Designing a minibinder for a Sulfurimonas thioredoxin

The target is a thioredoxin from Sulfurimonas, a member of a protein family known for thiol-disulfide exchange.

Target sequence: MKKLILFALMSTLLFGEGYKEFAKEMSYETNYETALNKAKKENKNLMVLIISNFCPWCTKFEKKTLTDKTVDGALKSKYIPLIINKEEGNFPSYLTAPVVPTVFFVKTNEEKVFHESVGFSSKAEFLNLLKQLK

Starting binder, a 92-residue minibinder: DEDEKKRVIKLMSKKNKKNELPFQMSEKDIREVVRVLFRYRRGRKKDSSPEYLAEVKRYKKILRVFIKNLRELDEDEEDEEVLEIIEELVNQ

Backbone model:
């Protein structure tokens, strides 16, 4: 009985708060205005990852694609990364995504999406996308 | 039109629940995407704000991603009629 309770608790923690641990480990922003201000100061655009609760493909994208050192380096050379859980709110409506995971690439000064990547991307796919974008 | 809309929502919901696609959507979001695209098919274009047309274009892209991933899985023949409806929505 204790082992079953502990397992259920650990599973809840992984699904409910895992993106905040990912954001801390990878130095992703979690607040839109903070990320926007940082992007302006560093003269970079935004990369915004939209996820939801209980999203296995979101977790896979975080763990398999975004933690890769080559991907992370390429991403941060051009963008301030921001991760948003769509179920928690507190983000502008233009970043509403019906599909998770979704990545928006945003022109910081215009607050305008210039590219939207829908669904999971592998390391190779995402790295190629980063090379094609400004 | 209502019967076609219900069939599309049912197929998308069924495939989404199987978790075989490299993404997910809520039931609410499935219904909203489908509703907007059926409304666009039926309507006169008297409300042609750039924001509305951008929303339609974006939702077409979502259905395109859906179809592409479905056709890469094992397809049931009974689903083909509904996939043709979705292709019509995408190409409108």
């Amino acid at each position: 009985m204790k082992k079953l309770i502990l397992f259920a608790l650990m599973s809840t923690l992984l699904f409910g708060e895992g993106y905040k641990e990912f954001a801390k480990e990878m130095s992703y922003e979690t607040n839109y205005e903070t990320a926007l201000n940082k992007a302006k100061k560093e003269n970079k655009n935004l990369m915004v990852l939209i996820i939801s609760n209980f999203c296995p493909w979101c977790t896979k994208f975080e763990k398999k694609t975004l933690t890769d050192k080559t991907v992370d380096g390429a991403l941060k050379s051009k963008y301030i990364p921001l991760i948003i859980n769509k179920e928690e709110g507190n983000f502008p409506s233009y970043l509403t995504a019906p599909v998770v995971p979704t990545v928006f690439f945003v022109k910081t000064n215009e607050e305008k999406v210039f590219h939207e990547s829908v669904g999971f991307s592998s390391k190779a796919e995402f790295l190629n996308l980063l090379k094609q974008l400004k | 039109d209502e019967d076609e809309k219900k069939r599309v929502i049912k197929l998308m919901s069924k495939k989404n629940k199987k978790n075989e696609l490299p993404f997910q959507m809520s039931e609410k979001d499935i219904r909203e995407v489908v509703r907007v695209l059926f409304r666009y098919r039926r309507g006169r274009k008297k409300d042609s704000s750039p924001e509305y047309l951008a929303e339609v274009k974006r939702y077409k892209k979502i259905l395109r991603v859906f179809i592409k991933n479905l056709r890469e899985l094992d397809e049931d023949e009974e689903d083909e009629e509904v996939l043709e409806i979705i292709e019509e929505l995408v190409n409108q």

The target site is mostly loops: Ser52 to Cys55, Thr96 to Pro101, and Gly119 with Phe120. Helices contribute Pro56, Trp57 and Lys86, and strands add Phe104, Glu116 and Val118. All structures and changes in binding described here come from computation, not experiment. Each mutant is compared with its parent, the best design up to that point, and every swap is in the binder.

1. What does D29E/R58E do? Asp29, in the binder's second helix, forms a salt bridge with target Lys86 and rests on target Pro98. Arg58, in the third helix, hydrogen-bonds to the target's Thr96 backbone, lies against Phe104 and Glu116, and pairs with the charge of Glu116. Prediction: the mutant is strongly deleterious, and no reliable bound structure emerges. Placing an acid beside target Glu116 may cause repulsion, though the longer side chain at 29 could also contribute.

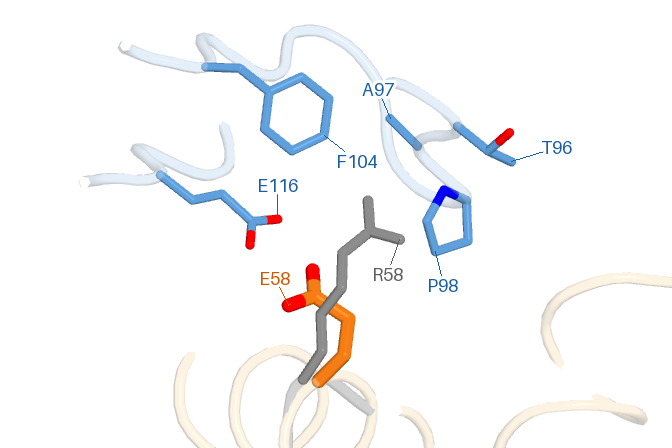
R58E near target Thr96, Phe104 and Glu116, with the old side chain gray, the new one orange and target residues blue. These views use one predicted model apiece and draw its polar contacts as dashes; the text counts only contacts that most of the models share.

2. How does S48P/K61R fare? Binder Ser48 sits in a loop without lasting target contact, while Lys61, in the third helix, hydrogen-bonds to the backbone of target Glu116. Prediction: the pair stabilizes the complex, and this mutant becomes the parent. Arg61 makes a salt bridge with Glu116, and Pro48 stays clear of the target. Arginine's broad guanidinium group suits a carboxylate and may explain the gain, but proline could also help by stiffening its loop.

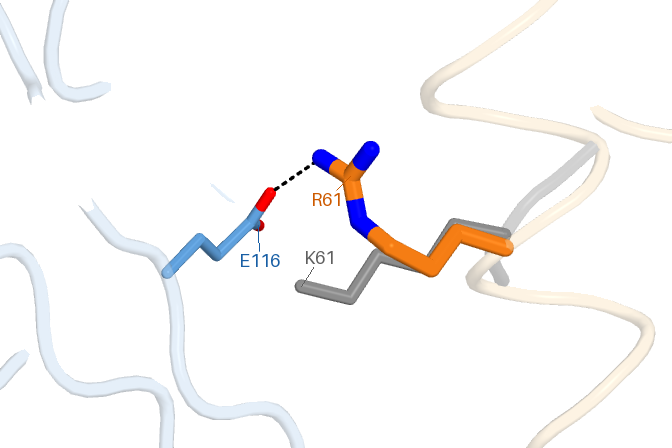
K61R beside target Glu116.

3. What follows from D29S/R58Q? These swaps neutralize the binder's salt-bridge partners for target Lys86 and Glu116. Prediction: this is a much poorer binder. Ser29 still touches Pro98 but loses the Lys86 bridge. Gln58 keeps the Thr96 backbone bond and hydrogen-bonds to Glu116, while leaving Phe104. Binder Tyr59 gains contact with Pro98, and binder Gln24 loses its bond to target Ser52. Giving up two ion pairs may be costly, but their shares cannot be separated here.

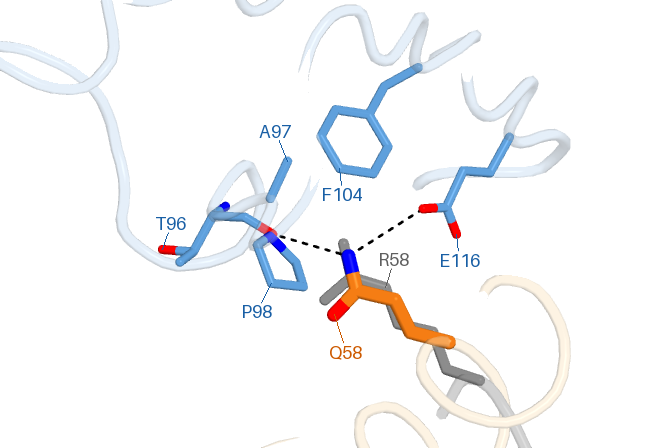
R58Q with target Thr96, Pro98, Phe104 and Glu116.

4. What about R58K alone? It keeps the positive charge at the binder position that touches target Thr96, Phe104 and Glu116. Prediction: the swap greatly destabilizes the complex. Lys58 retains only the Thr96 backbone bond. Charge by itself is evidently insufficient, and the side chain probably needs a shape that engages Thr96 and Glu116 together.

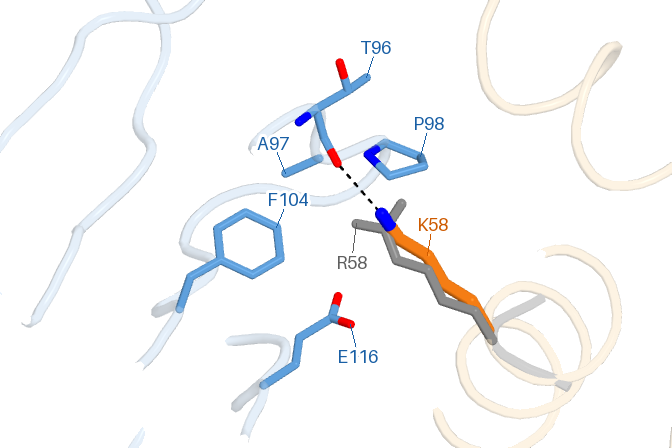
R58K among target Thr96, Phe104 and Glu116.

5. Where does R58T/I62V lead? Both swaps shorten side chains in the binder's third helix, where Arg58 spans target Thr96 and Glu116, and Ile62 covers Pro98 and Val99. Prediction: binding is far weaker. Thr58 only grazes Pro98 and Glu116, whereas Val62 keeps both hydrophobic partners. Binder Tyr59 and Arg61 pick up packing, but Gln24 loses some of its contacts. Threonine's short reach is the likelier cause, although the smaller valine may add to it.

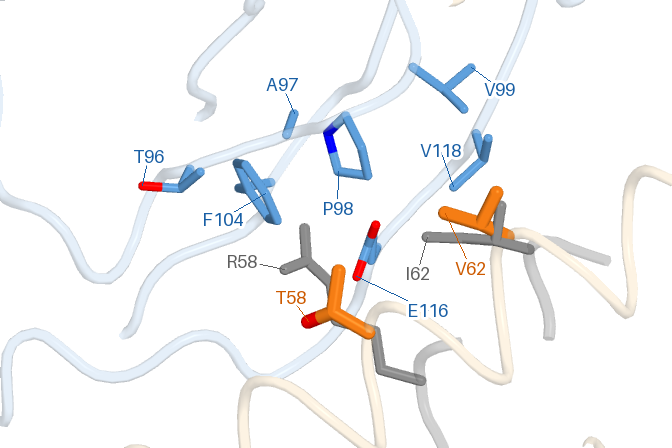
R58T/I62V facing target Thr96, Pro98, Val99 and Glu116.

6. What is the effect of L21K/I62R? Binder Leu21, in a loop, hydrogen-bonds through its backbone to target Trp57, and Ile62 sits on target Pro98 and Val99. Prediction: the pair is highly deleterious, leaving the binder without a dependable placement. A long, charged arginine seems ill suited to that nonpolar patch, though Lys21 is not tested separately.

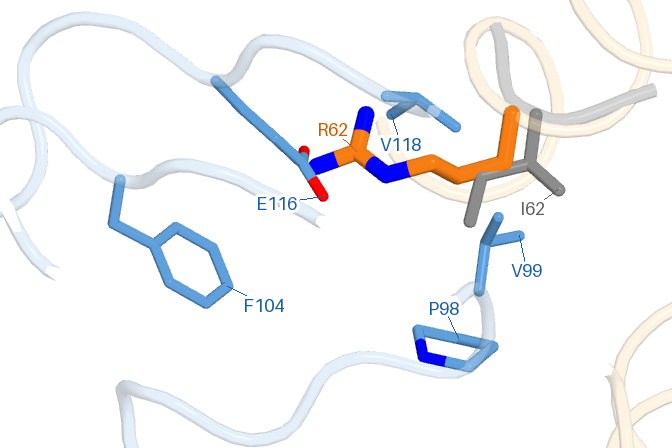
I62R, overlaid on the parent's pose, near target Pro98, Val99 and Val118.

7. How does Q24W/R61K compare? Gln24, in the binder's contact loop, hydrogen-bonds to target Ser52, nestles against Cys55 and Val100, and shares a backbone hydrogen bond with Val100. Binder Arg61 bridges to target Glu116. Prediction: the mutant is a poorer binder. Trp24 holds on to Val100 but loses Ser52 and Cys55, and Lys61 returns to bonding with the Glu116 backbone. Either a poorly fitting ring or the lost salt bridge could be responsible.

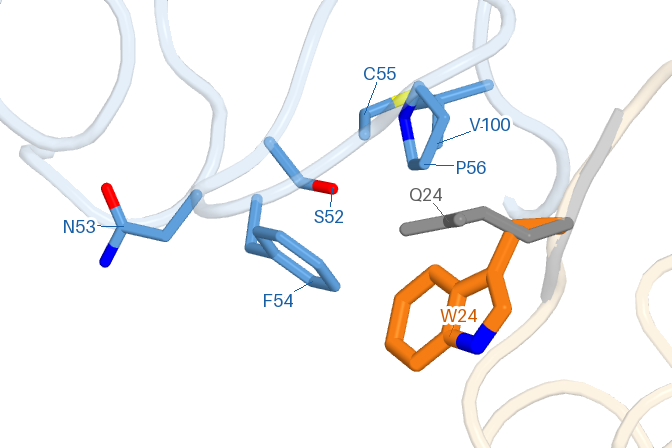
Q24W near target Ser52, Cys55 and Val100.

8. What happens with P22I/Q24S? Binder Pro22 leans on target Trp57 and pairs backbone to backbone with Phe120, while Gln24 reaches target Ser52, Cys55 and Val100. Prediction: these swaps destabilize the complex. Ile22 preserves proline's contacts and adds Gly119, but Ser24 keeps only the backbone bond to Val100. Serine may be too short to fill this spot, although an effect of Ile22 cannot be excluded.

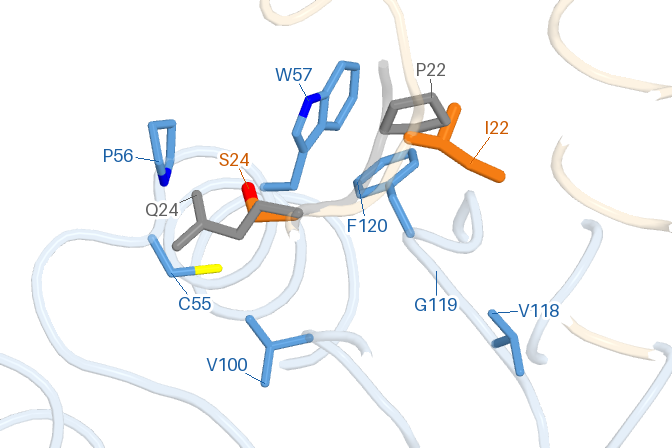
P22I/Q24S alongside target Cys55, Trp57, Val100 and Phe120.

9. How does the single swap D29N play out? It puts an amide of similar size in place of the binder acid that contacts target Lys86 and Pro98. Prediction: it is strongly deleterious. Asn29 loses the salt bridge and hydrogen-bonds to the Pro98 backbone instead. Binder Asn19, Pro22 and Arg61 gain contacts, but Gln24 lets go of Ser52, Val33 of Pro98, and Arg58 of Thr96. In this parent, the ion pair probably helps position the wider interface.

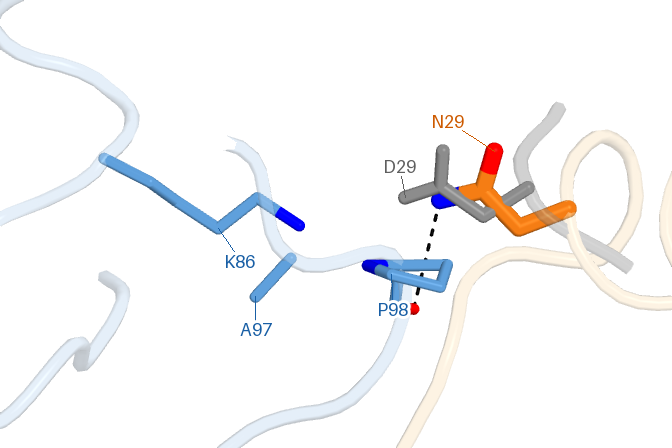
D29N beside target Lys86, Ala97 and Pro98.

10. What does Q24R do on its own? It lengthens and charges the binder side chain lying by target Ser52, Cys55 and Val100. Prediction: the complex is less stable. Arg24 keeps the Val100 backbone bond and reaches the backbone of Phe54, but gives up the Ser52 bond and the packing on Cys55 and Val100. Binder Arg58 also leaves Phe104. A close fit seems to matter more here than extra reach.

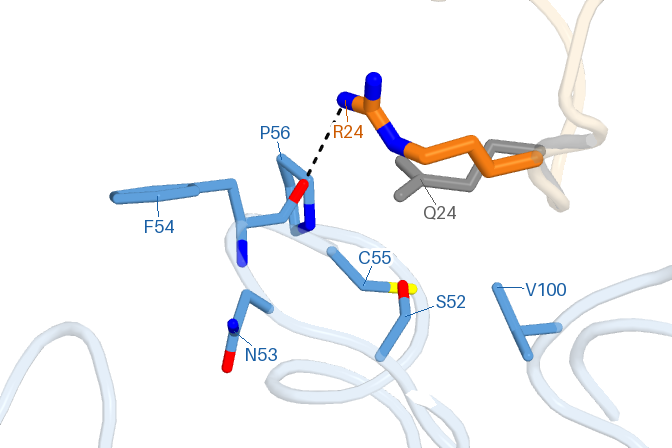
Q24R near target Ser52, Phe54, Cys55 and Val100.

11. And F23V/Q24D? Binder Phe23 lies on target Val99, next to Gln24 and its contacts with Ser52, Cys55 and Val100. Prediction: this is a far poorer binder, with no trustworthy bound arrangement. There are no new contacts to interpret, but shortening two neighbors may leave the loop with too little to hold it against the target.

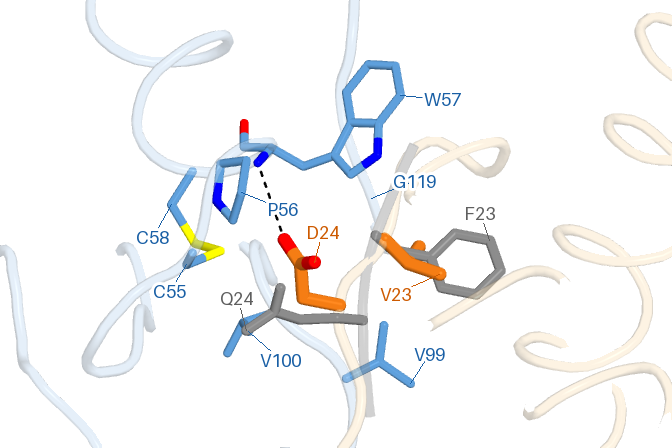
F23V/Q24D with target Cys55, Trp57, Val99 and Val100.

12. What comes of D29I/V65E? Binder Asp29 meets target Lys86 and Pro98, and Val65, in the third helix, touches target Val118. Prediction: the pair sharply destabilizes the complex. Ile29 keeps Pro98 but cannot form a salt bridge, and Glu65 scarcely reaches Val118. Binder Phe23 gains Gly119, while Met25 and Val33 both slip off Pro98. Each swap plausibly mismatches its partner, with a hydrocarbon near a lysine and an acid near a valine.

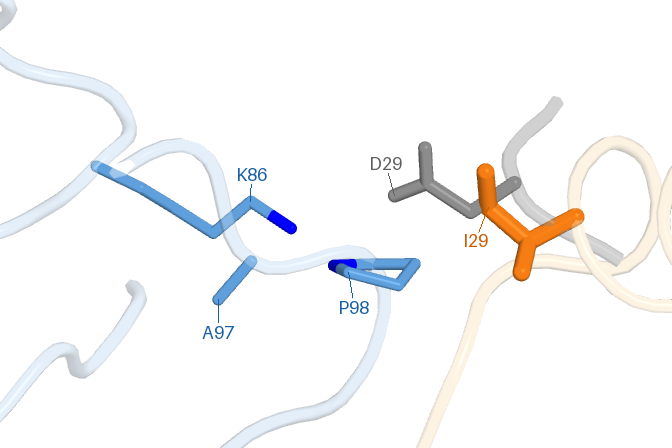
D29I next to target Lys86, Ala97 and Pro98.

13. How does P22K/R58Q fare? Binder Pro22 contacts target Trp57 and the Phe120 backbone, while Arg58 engages target Thr96, Phe104 and Glu116. Prediction: the combination is beneficial and becomes the new parent. Lys22 keeps proline's contacts and also packs against Phe120, presumably through its hydrocarbon stem. Gln58 hydrogen-bonds to both Thr96 and Glu116. Binder Asn19 replaces Leu21 as the backbone partner of Trp57, Tyr59 settles on Pro98, and Gln24 loses its Ser52 bond and Val100 packing. Gln58 makes the same contacts in mutant 3, so the opposite outcome probably reflects keeping Asp29, adding Lys22, or both.

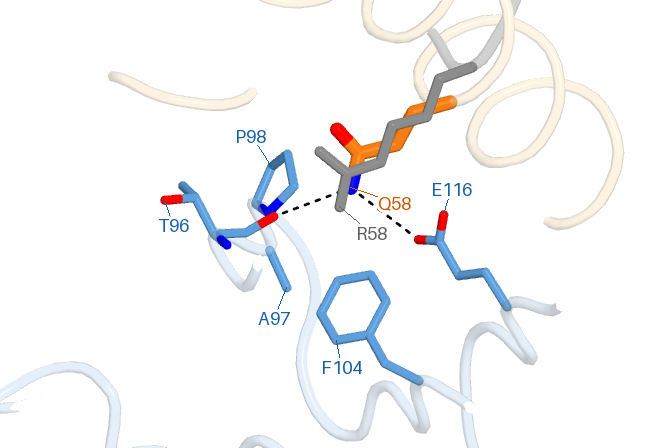
R58Q against target Thr96, Pro98, Phe104 and Glu116.

14. What about Q24E/D29H? In this parent, binder Gln24 touches target Cys55 and bonds to the backbones of Phe54 and Val100, while Asp29 still contacts Lys86 and Pro98. Prediction: the pair is neutral, so the parent stays. Glu24 fits against Cys55, Pro56, Trp57 and Val100, bonding to the backbones of the latter two. His29 keeps Pro98 without the salt bridge, and binder Val33 loses Pro98. Gains at 24 may offset losses at 29, or both swaps may simply be tolerated.

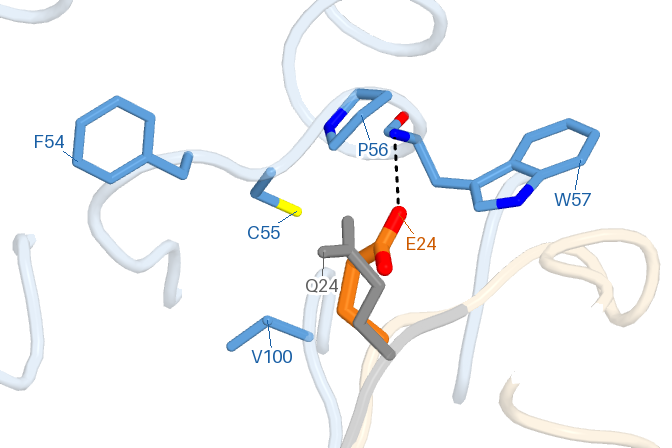
Q24E among target Cys55, Pro56, Trp57 and Val100.

15. What is the effect of F23M? It replaces the binder's aromatic ring on target Val99 with a flexible, nonpolar chain. Prediction: the swap stabilizes the complex and is carried forward. Met23 still rests on Val99, and neighboring Gln24 regains its packing on Val100. Methionine may let the loop settle more closely, though so small a change in contacts explains the gain only in part.

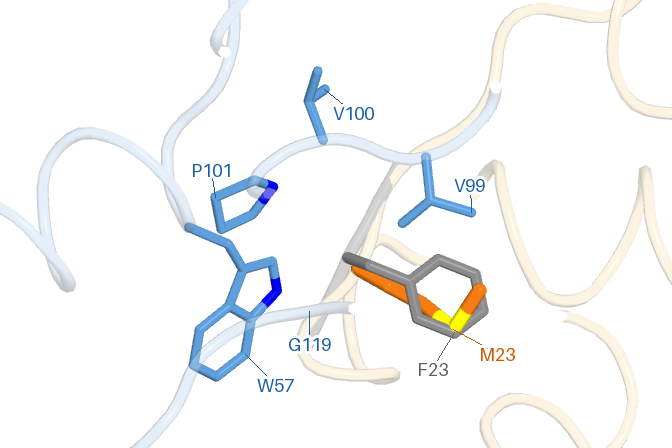
F23M near target Trp57, Val99, Val100 and Gly119.

16. How does K22Y/Q24I compare? Binder Lys22 lies against target Trp57 and Phe120, and Gln24 contacts Cys55, Val100 and the Phe54 backbone. Prediction: the mutant is a much poorer binder. Tyr22 keeps lysine's contacts, while Ile24 holds Val100 and gains Trp57 but loses Phe54 and Cys55. Binder Asn19, Met25 and Gln58 each lose a contact too. A branched, nonpolar residue at 24 may displace the loop, though the bulky tyrosine could share the blame.

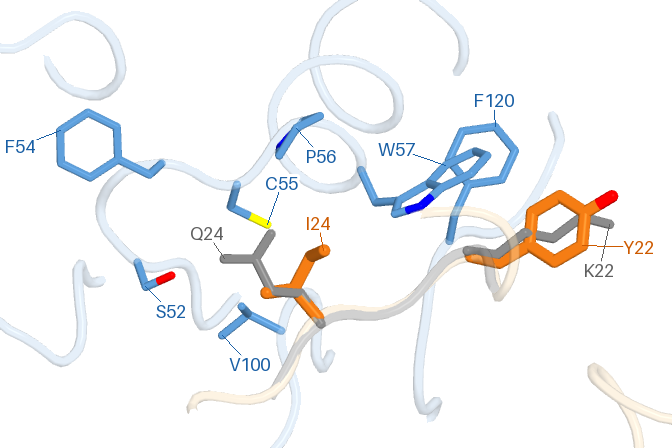
K22Y/Q24I beside target Phe54, Cys55, Trp57, Val100 and Phe120.

The best design is mutant 15, which carries P22K/F23M/S48P/R58Q/K61R. It is a far better predicted binder than the start, and its interface is modelled with confidence.

Final sequence: DEDEKKRVIKLMSKKNKKNELKMQMSEKDIREVVRVLFRYRRGRKKDPSPEYLAEVKQYKRILRVFIKNLRELDEDEEDEEVLEIIEELVNQ

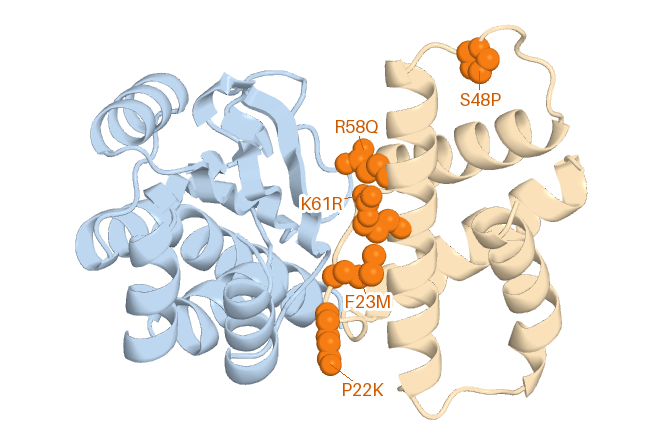
The whole final complex, with the target pale blue, the binder pale orange and side chains that differ from the start as orange spheres.

The predictions favor a binder loop that lies along the target, with positions 22 and 24 making backbone hydrogen bonds to target Phe120 and Val100. Lysine serves at 22 beside Trp57 and Phe120, and methionine is preferred to phenylalanine at 23. Position 24 suits glutamine, or perhaps glutamate, both of which stay against target Cys55. Mutants with larger, shorter or branched residues there all fare worse, although only arginine is tested alone.

Around target Pro98, Val99 and Val118, the predictions favor nonpolar packing from binder Met23, Met25, Val33, Tyr59, Ile62 and Val65, and they caution against charges at 62 and 65. Aspartate is the safest choice at 29, opposite target Lys86, with histidine tolerated in the company of Glu24. Target Glu116 is best met by arginine at 61, together with a residue at 58 that also reaches the Thr96 backbone: arginine, or glutamine as found alongside Lys22 and Asp29. Lysine at 58 is one to avoid, and threonine and glutamate there appear only in much poorer predicted binders.